# Designing a minibinder for a MoaD/ThiS family protein

The surface to be covered, on a MoaD/ThiS family protein from Synergistota, is a stretch of strands and their neighbouring loops. Nonpolar side chains lie across it, with charged ones around the edge. An 89-residue helical minibinder meets it mainly through its third and fourth helices.

Target sequence: MNEKGVRIKFFGPWQRAAGTVELFLPLEEPVTASSLVERLAGVYGERFPVREEGLICLYDEERGPKALDGCEEVPPGSTVLFLGVIESG

Starting binder: SEEEYKERLKEATEEMMRRALDEGSDEAVIEVLEKYERLGVPAEDAVVALYLKAKKLLKESPGDPRLQRLFEIATRAYDIVLREVMAAQ

Computed backbone of the complex, before any changes:
């Protein structure tokens, strides 16, 4: 069964909060990076570090990593990296 | 512990900035990343911390050529490290 979605790879504190190194999230339409974080917080609950700063990147082997602002979109078929969280404080 | 990790992450970031500014090379940054990886700080976490710090400093002083160069070096190191991490998976 072909299913559209985003392959998410968790690093650092994201990995600890999610309890896994990666996740496939079904997705039919592009979403913003901020909306993606909110969706994952719904999956993993209050331990997910939604209030801490981090870096979310689209990764493409040809183009390399591209850092995303919260407003930028993540299309279905993408690989997305959730990278280190700089402690807010 | 989490506090030790954050302290080492801060130390790594500061050392990478000094080396980048003094030596002007991403090789110096990679050496620091390797040093701290042996101390338990994943290279992807440290390079992301450097990247975000350099971006912030440049935003605060956008015409500063030293900070422009720091951000360029941080961006190159970030690309190198993330490509290596993804290739290993």
């Amino acid at each position: 069964m072909n299913e559209k979605g985003v392959r998410i790879k968790f690093f650092g504190p994201w990995q600890r909060a999610a309890g896994t190194v990666e996740l496939f999230l079904p997705l039919e339409e592009p979403v913003t990076a901020s909306s993606l974080v909110e969706r994952l917080a719904g999956v993993y609950g209050e331990r997910f570090p939604v209030r801490e700063e981090g870096l979310i990147c689209l990764y493409d082997e040809e183009r390399g990593p591209k850092a995303l602002d919260g407003c930028e979109e993540v299309p279905p078929g993408s690989t997305v990296l959730f990278l280190g969280v700089i402690e807010s404080g | 512990s989490e506090e030790e990790y954050k302290e080492r992450l801060k130390e790594a970031t500061e050392e990478m900035m000094r080396r980048a500014l003094d030596e002007g090379s991403d090789e110096a940054v990679i050496e620091v990343l390797e040093k701290y990886e042996r101390l338990g700080v994943p290279a992807e976490d440290a390079v992301v911390a450097l990247y975000l710090k350099a971006k912030k400093l440049l935003k605060e002083s956008p015409g500063d050529p030293r900070l422009q160069r720091l951000f360029e070096i941080a961006t190159r190191a970030y690309d190198i490290v993330l490509r290596e991490v993804m290739a290993a998976q």

All structures and binding outcomes here are computed by a structure prediction model, not measured. Every change is in the binder, and each mutant is compared with the parent sequence, the best design up to that point.

## The face around target P65

Problem: In the binder, E44 on helix 3 rests on target F11. On helix 4, Y78 lies against target L55, C57 and P65, and L82 against target P65 and L83. Is the combination E44N, Y78R and L82M expected to increase affinity?

Solution: No; a large decrease is expected, and the model cannot place the mutant reliably. Arginine brings charge to a nonpolar patch, which may hurt, but the three changes cannot be separated.

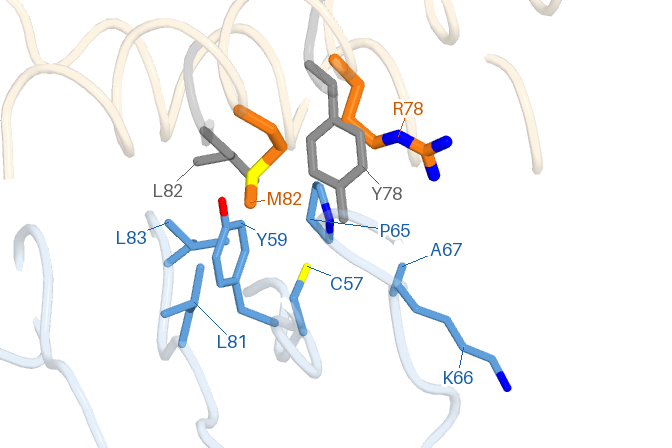
Y78R and L82M, overlaid on the parent pose near target C57, P65 and L83, with old side chains gray, new ones orange and target residues blue. Dashes in these pictures mark polar contacts in a single prediction; a bond that most other predictions lack is treated as absent in the text.

Problem: Binder D79 grazes target G64 and P65, L82 sits on target P65 and L83, and Q89 hydrogen-bonds to target K9. Evaluate the effect of D79E, L82N and Q89G.

Solution: Predicted affinity falls sharply, and no dependable pose emerges. Asparagine is probably a poor partner for proline and leucine, and glycine has no side chain to offer target K9.

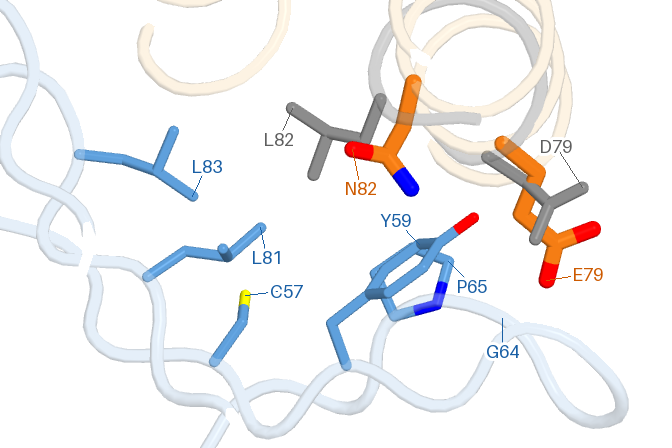
L82N and D79E, overlaid on the parent pose near target G64, P65 and L83.

Problem: Binder K6 brushes target E87, L52 brushes target G54 and L55, and R83 hydrogen-bonds to the backbone of target E61 and R63. Which is predicted to bind more strongly, the parent sequence or a mutant with K6H, L52V and R83W?

Solution: The parent sequence, by a wide predicted margin. The mutant's placement is uncertain. Tryptophan cannot reproduce arginine's fan of hydrogen-bond donors, a plausible cause of the loss.

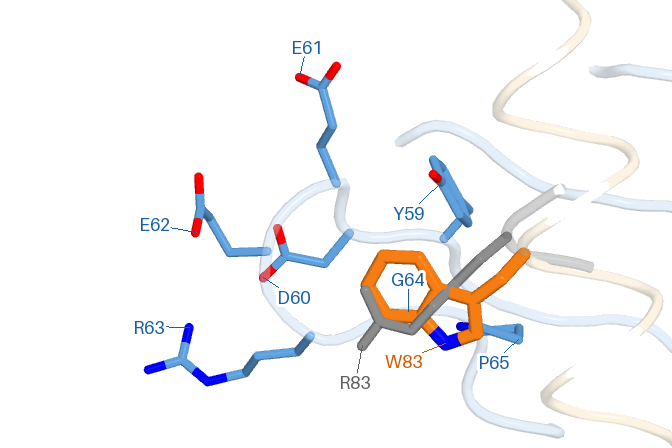
R83W beside target E61, E62 and R63.

## The patch around target L55 and F11

Problem: Binder E44 touches target F11, V48 touches target L55 and L83, and Y78 covers target L55, C57 and P65. How do E44D, V48M and Y78M alter predicted binding?

Solution: They erode predicted binding. M48 keeps both partners, but the shorter D44 hardly reaches target F11, and M78 retains only target L55. Binder D79 gains contact with target P65, and R83 bonds to the backbone of target E62. Thinner packing may outweigh those gains, though no single change can be blamed.

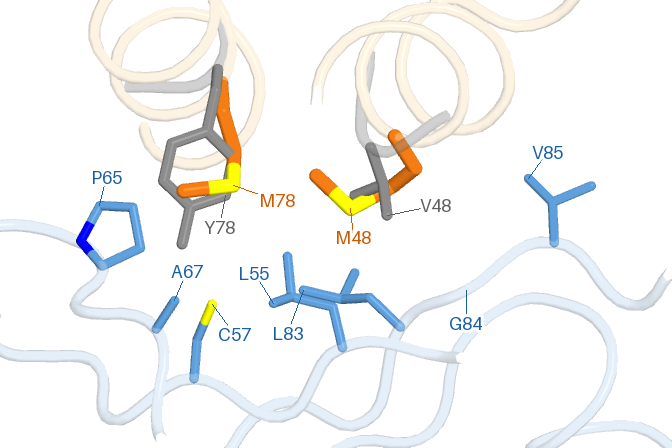
Y78M and V48M among target L55, C57, P65 and L83.

Problem: Binder V48 meets target L55 and L83, K55 has no lasting contact, and R83 bonds to the target backbone. Summarise the consequence of V48E, K55V and R83H.

Solution: Predicted binding is much reduced, with no trustworthy pose. Burying glutamate against two leucines is likely to be costly, and histidine lacks arginine's reach.

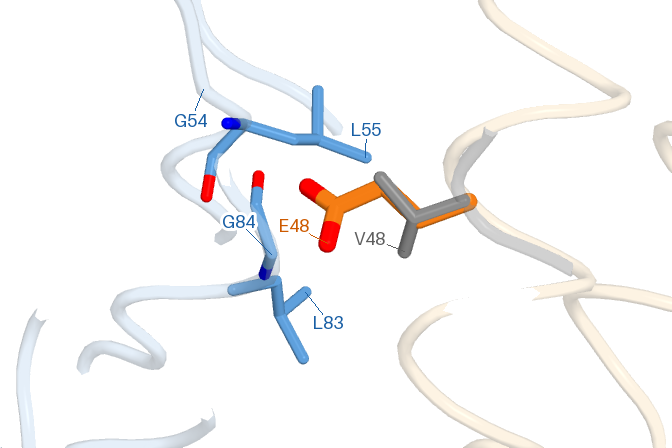
V48E, overlaid on the parent pose near target L55 and L83.

Problem: Binder E44 contacts target F11, L82 contacts target P65 and L83, and R83 holds the backbone of target E61 and R63. Do E44F, L82V and R83H improve complementarity?

Solution: No, predicted binding worsens greatly, and the complex is left unresolved. Any benefit of a ring beside target F11 may be swamped by shortening two side chains on helix 4.

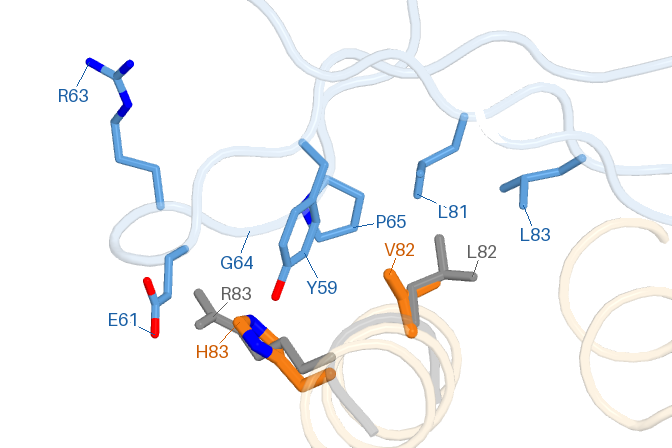
R83H and L82V near target E61, R63, P65 and L83.

## The rim of the interface

Problem: Binder L52 skims target G54 and L55, M86 nestles among target K9, Y59 and L81, and Q89 bonds to target K9. Are L52W, M86W and Q89E expected to raise affinity?

Solution: No; a steep drop is expected, and the model finds no convincing arrangement. Glutamate could pair with the lysine, but two rigid tryptophans may be too bulky to let the surfaces close.

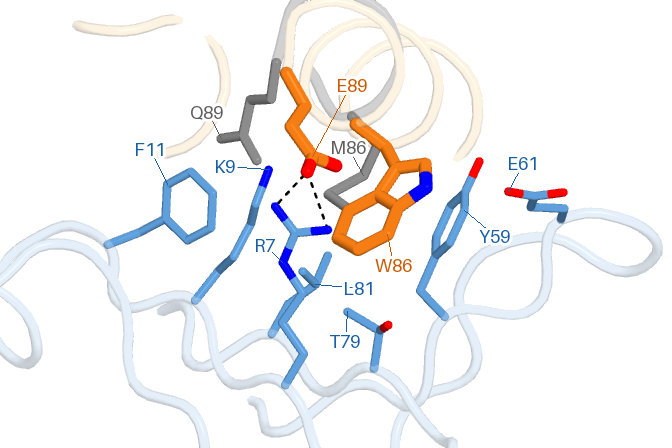
M86W and Q89E near target K9, Y59 and L81.

Problem: Neither E2, on binder helix 1, nor A43, on helix 3, touches the target consistently, while V48 leans on target L55 and L83. Evaluate E2Y, A43K and V48A.

Solution: Predicted affinity increases, and this mutant becomes the parent sequence. Y2 lies against target R16, K43 makes no regular contact, and A48 keeps both leucines. Binder E44 now also reaches target L83, and L52 settles onto target L55. The tyrosine ring may add a foothold while alanine lets helix 3 sit closer, but their shares are unknown.

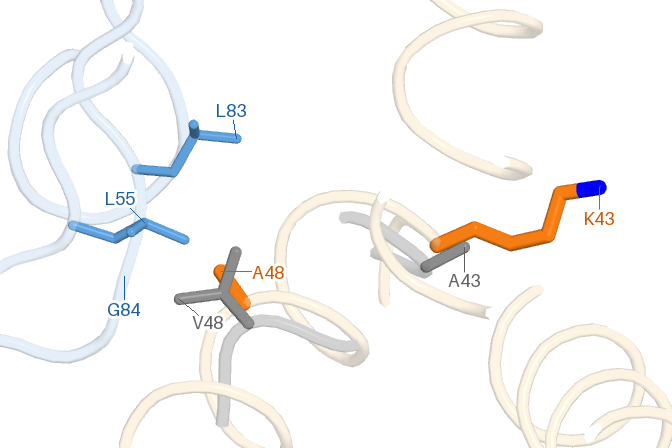
V48A and A43K, with target L55, L83 and G84.

## The centre of the interface

Problem: Binder E44 now touches target F11 and L83. Y78 rests on target L55 and P65 and bonds to the backbone of target A67, while L82 spans target P65 and L83. Rank a mutant with E44K, Y78F and L82A against the parent sequence.

Solution: The parent sequence is predicted to bind far more strongly. K44 and A82 both lose target L83. F78 gives up the hydrogen bond but touches target L55, C57, P65 and L83, and binder R83 gains target P65. A hollow left by alanine is one likely cost.

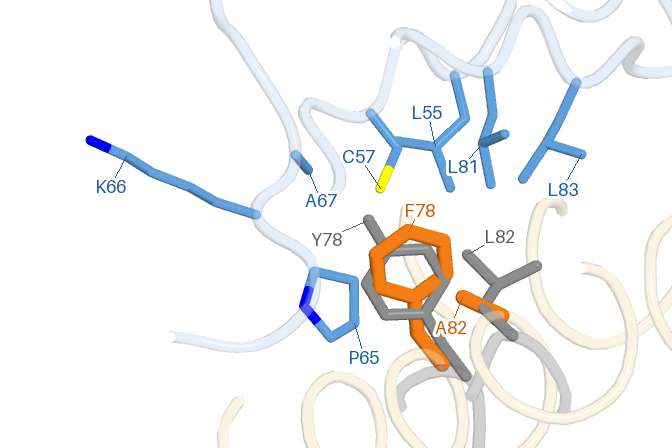
Y78F and L82A among target L55, P65, A67 and L83.

Problem: Binder L9 just reaches target V85, L82 covers target P65 and L83, and R83 bonds to the backbone of target R63. What do L9Q, L82E and R83K do to predicted binding?

Solution: They severely weaken it in the prediction, leaving no credible pose. Glutamate puts charge on a nonpolar surface, and lysine, though still positive, lacks arginine's hydrogen-bonding geometry. Either could contribute.

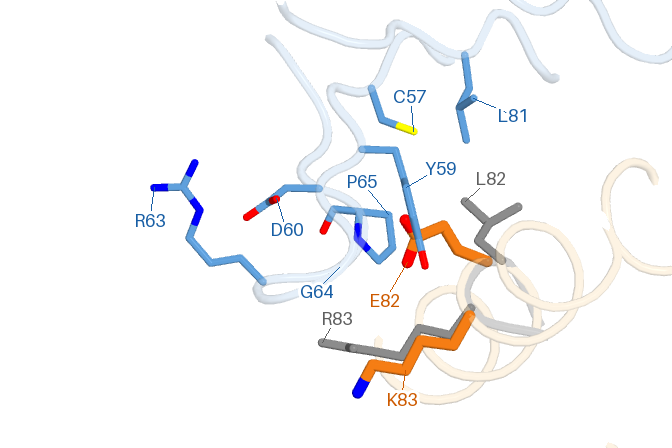
L82E and R83K, overlaid on the parent pose near target R63, P65 and L81.

Problem: Binder Y51 lies on target L55 and A67, Y78 engages target L55, P65 and A67, and L82 meets target P65 and L83. Summarise the consequence of Y51P, Y78A and L82F.

Solution: Greatly reduced binding is predicted, and the binder shifts. P51 and A78 lose steady contact, and F82 lands on target K9 and F11. Binder K59 gains a salt bridge to target E53, but Y2 and E44 lose their partners. Removing both tyrosines probably leaves target L55 poorly covered, and proline may distort helix 3.

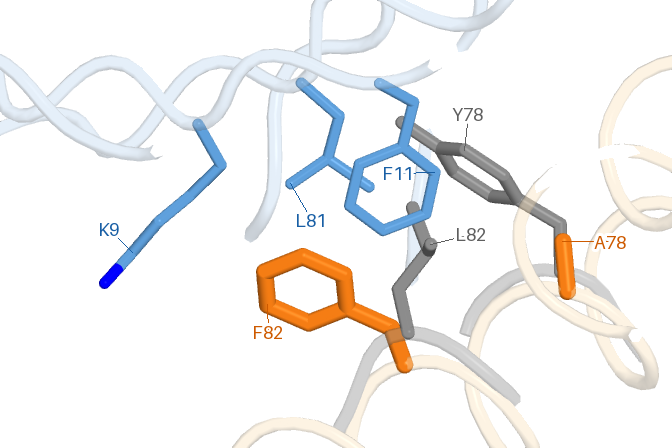
L82F and Y78A, with the parent binder overlaid on the new pose, near target K9, F11 and L81.

Problem: Binder L52 presses on target G54 and L55, L82 on target P65 and L83, and R83 bonds to the backbone of target R63. Do L52R, L82F and R83A make a better fit?

Solution: No, predicted binding is far poorer, and the pose is undetermined. Alanine removes the side-chain hydrogen bond, while the arginine and phenylalanine may crowd surfaces that suit leucine.

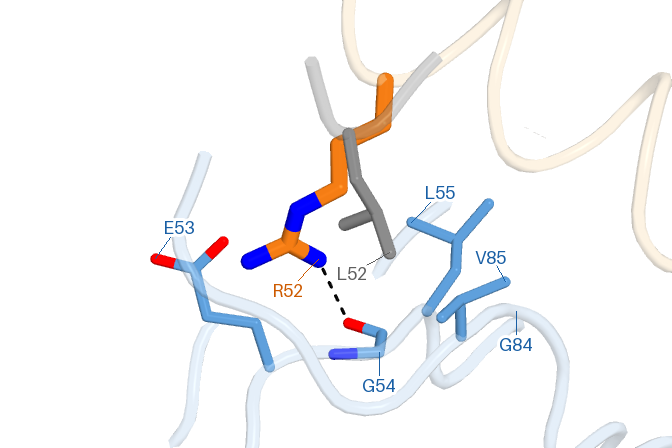
L52R beside target E53, G54, L55 and V85.

Problem: Binder Y51 contacts target L55 and A67, Y78 touches target L55 and P65 and bonds to the backbone of target A67, and D79 grazes target P65. Are Y51R, Y78M and D79E expected to increase affinity?

Solution: Yes, a large increase is expected, and all three pass into the parent sequence. R51 keeps target L55, M78 covers target L55, C57 and P65, and the longer E79 lies against target P65. Binder L52 gains target V85, L82 gains target L81, and R83 bonds to the backbone of target E62, although E44 loses target L83.

Flexible chains in place of two rings may let the helices seat more snugly. Y78M and D79E each appeared earlier in a losing mutant, so any benefit they bring seems to depend on the other changes.

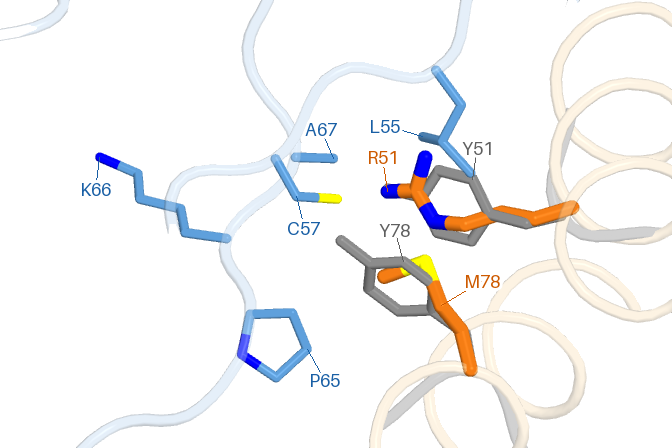
Y78M and Y51R near target L55, C57, P65 and A67.

## The outer contacts and the leucine patch

Problem: Binder Y2 rests on target R16, K56 on target I86, and Q89 both touches and hydrogen-bonds to target K9. Evaluate Y2W, K56W and Q89L.

Solution: Predicted affinity decreases. W2 still meets target R16, but W56 has no stable partner, and L89 touches target K9 without the bond. Those two losses are the likelier explanation.

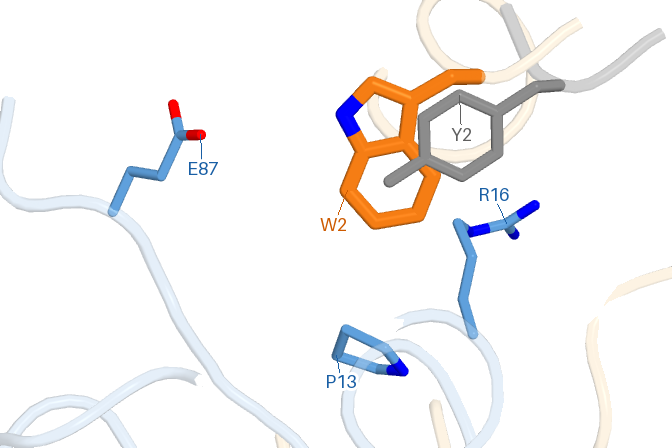
Y2W near target P13, R16 and E87.

Problem: Binder A48 faces target L83, R51 lies along target L55, and L82 contacts target P65, L81 and L83. Which is expected to bind more strongly, the parent sequence or a mutant with A48R, R51E and L82P?

Solution: The parent sequence is predicted to be far stronger, and the mutant cannot be placed with confidence. Proline probably disrupts helix 4, and arginine is a large, charged replacement for a tucked-in alanine.

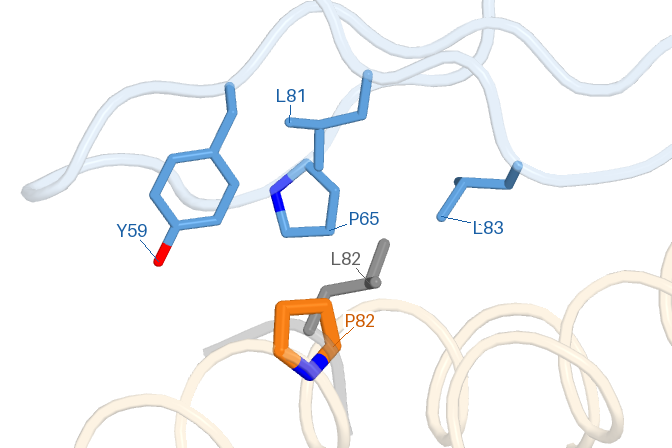
L82P, overlaid on the parent pose near target P65, L81 and L83.

Problem: Binder A48 touches target L83, L82 touches target P65, L81 and L83, and R83 bonds to the backbone of target E61, E62 and R63. Explain briefly how A48H, L82M and R83N affect predicted binding.

Solution: They erode predicted binding heavily, and no reliable complex results. Histidine may crowd target L83, methionine may fit less well than branched leucine, and asparagine is probably too short to keep the backbone bonds.

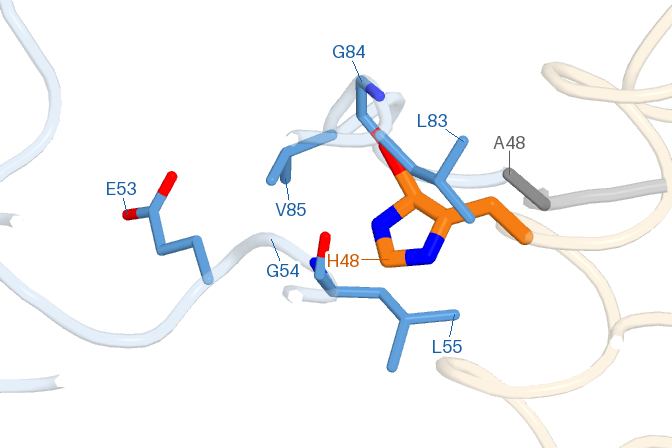
A48H near target G54, L55, L83 and G84.

## The interface as a whole

The best design carries E2Y, A43K, V48A, Y51R, Y78M and D79E. It is predicted to bind far better than the starting binder, with a confidently modelled interface.

Final binder: SYEEYKERLKEATEEMMRRALDEGSDEAVIEVLEKYERLGVPKEDAVAALRLKAKKLLKESPGDPRLQRLFEIATRAMEIVLREVMAAQ

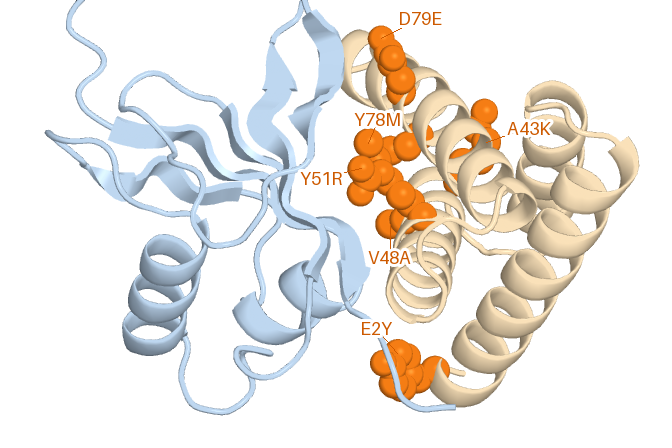
The final complex, with the target pale blue, the binder pale orange and side chains that differ from the start as orange spheres.

The predictions favor nonpolar cover for target L55, C57, P65, L81 and L83. In the binder, that means a small alanine at 48, leucines at 52 and 82, and methionine at 78 in the company of R51 and E79. Binder R83 supplies hydrogen bonds to the backbone of target E61, E62 and R63. Every mutant replacing L82 or R83 fares far worse, though neither is ever changed alone.

Around this core, the favored binder sets Y2 on target R16, E44 and V85 on target F11, K56 on target I86, and M86 among target K9, Y59 and L81. Binder Q89 bonds to target K9, K55 forms salt bridges with target E53 and D69, and K59 forms another with target E53.

With the caution that every change comes in a group, the predictions argue against bulk or charge at binder positions 48, 52 and 82, proline within the contacting helices, and giving up the hydrogen bonds of R83 and Q89.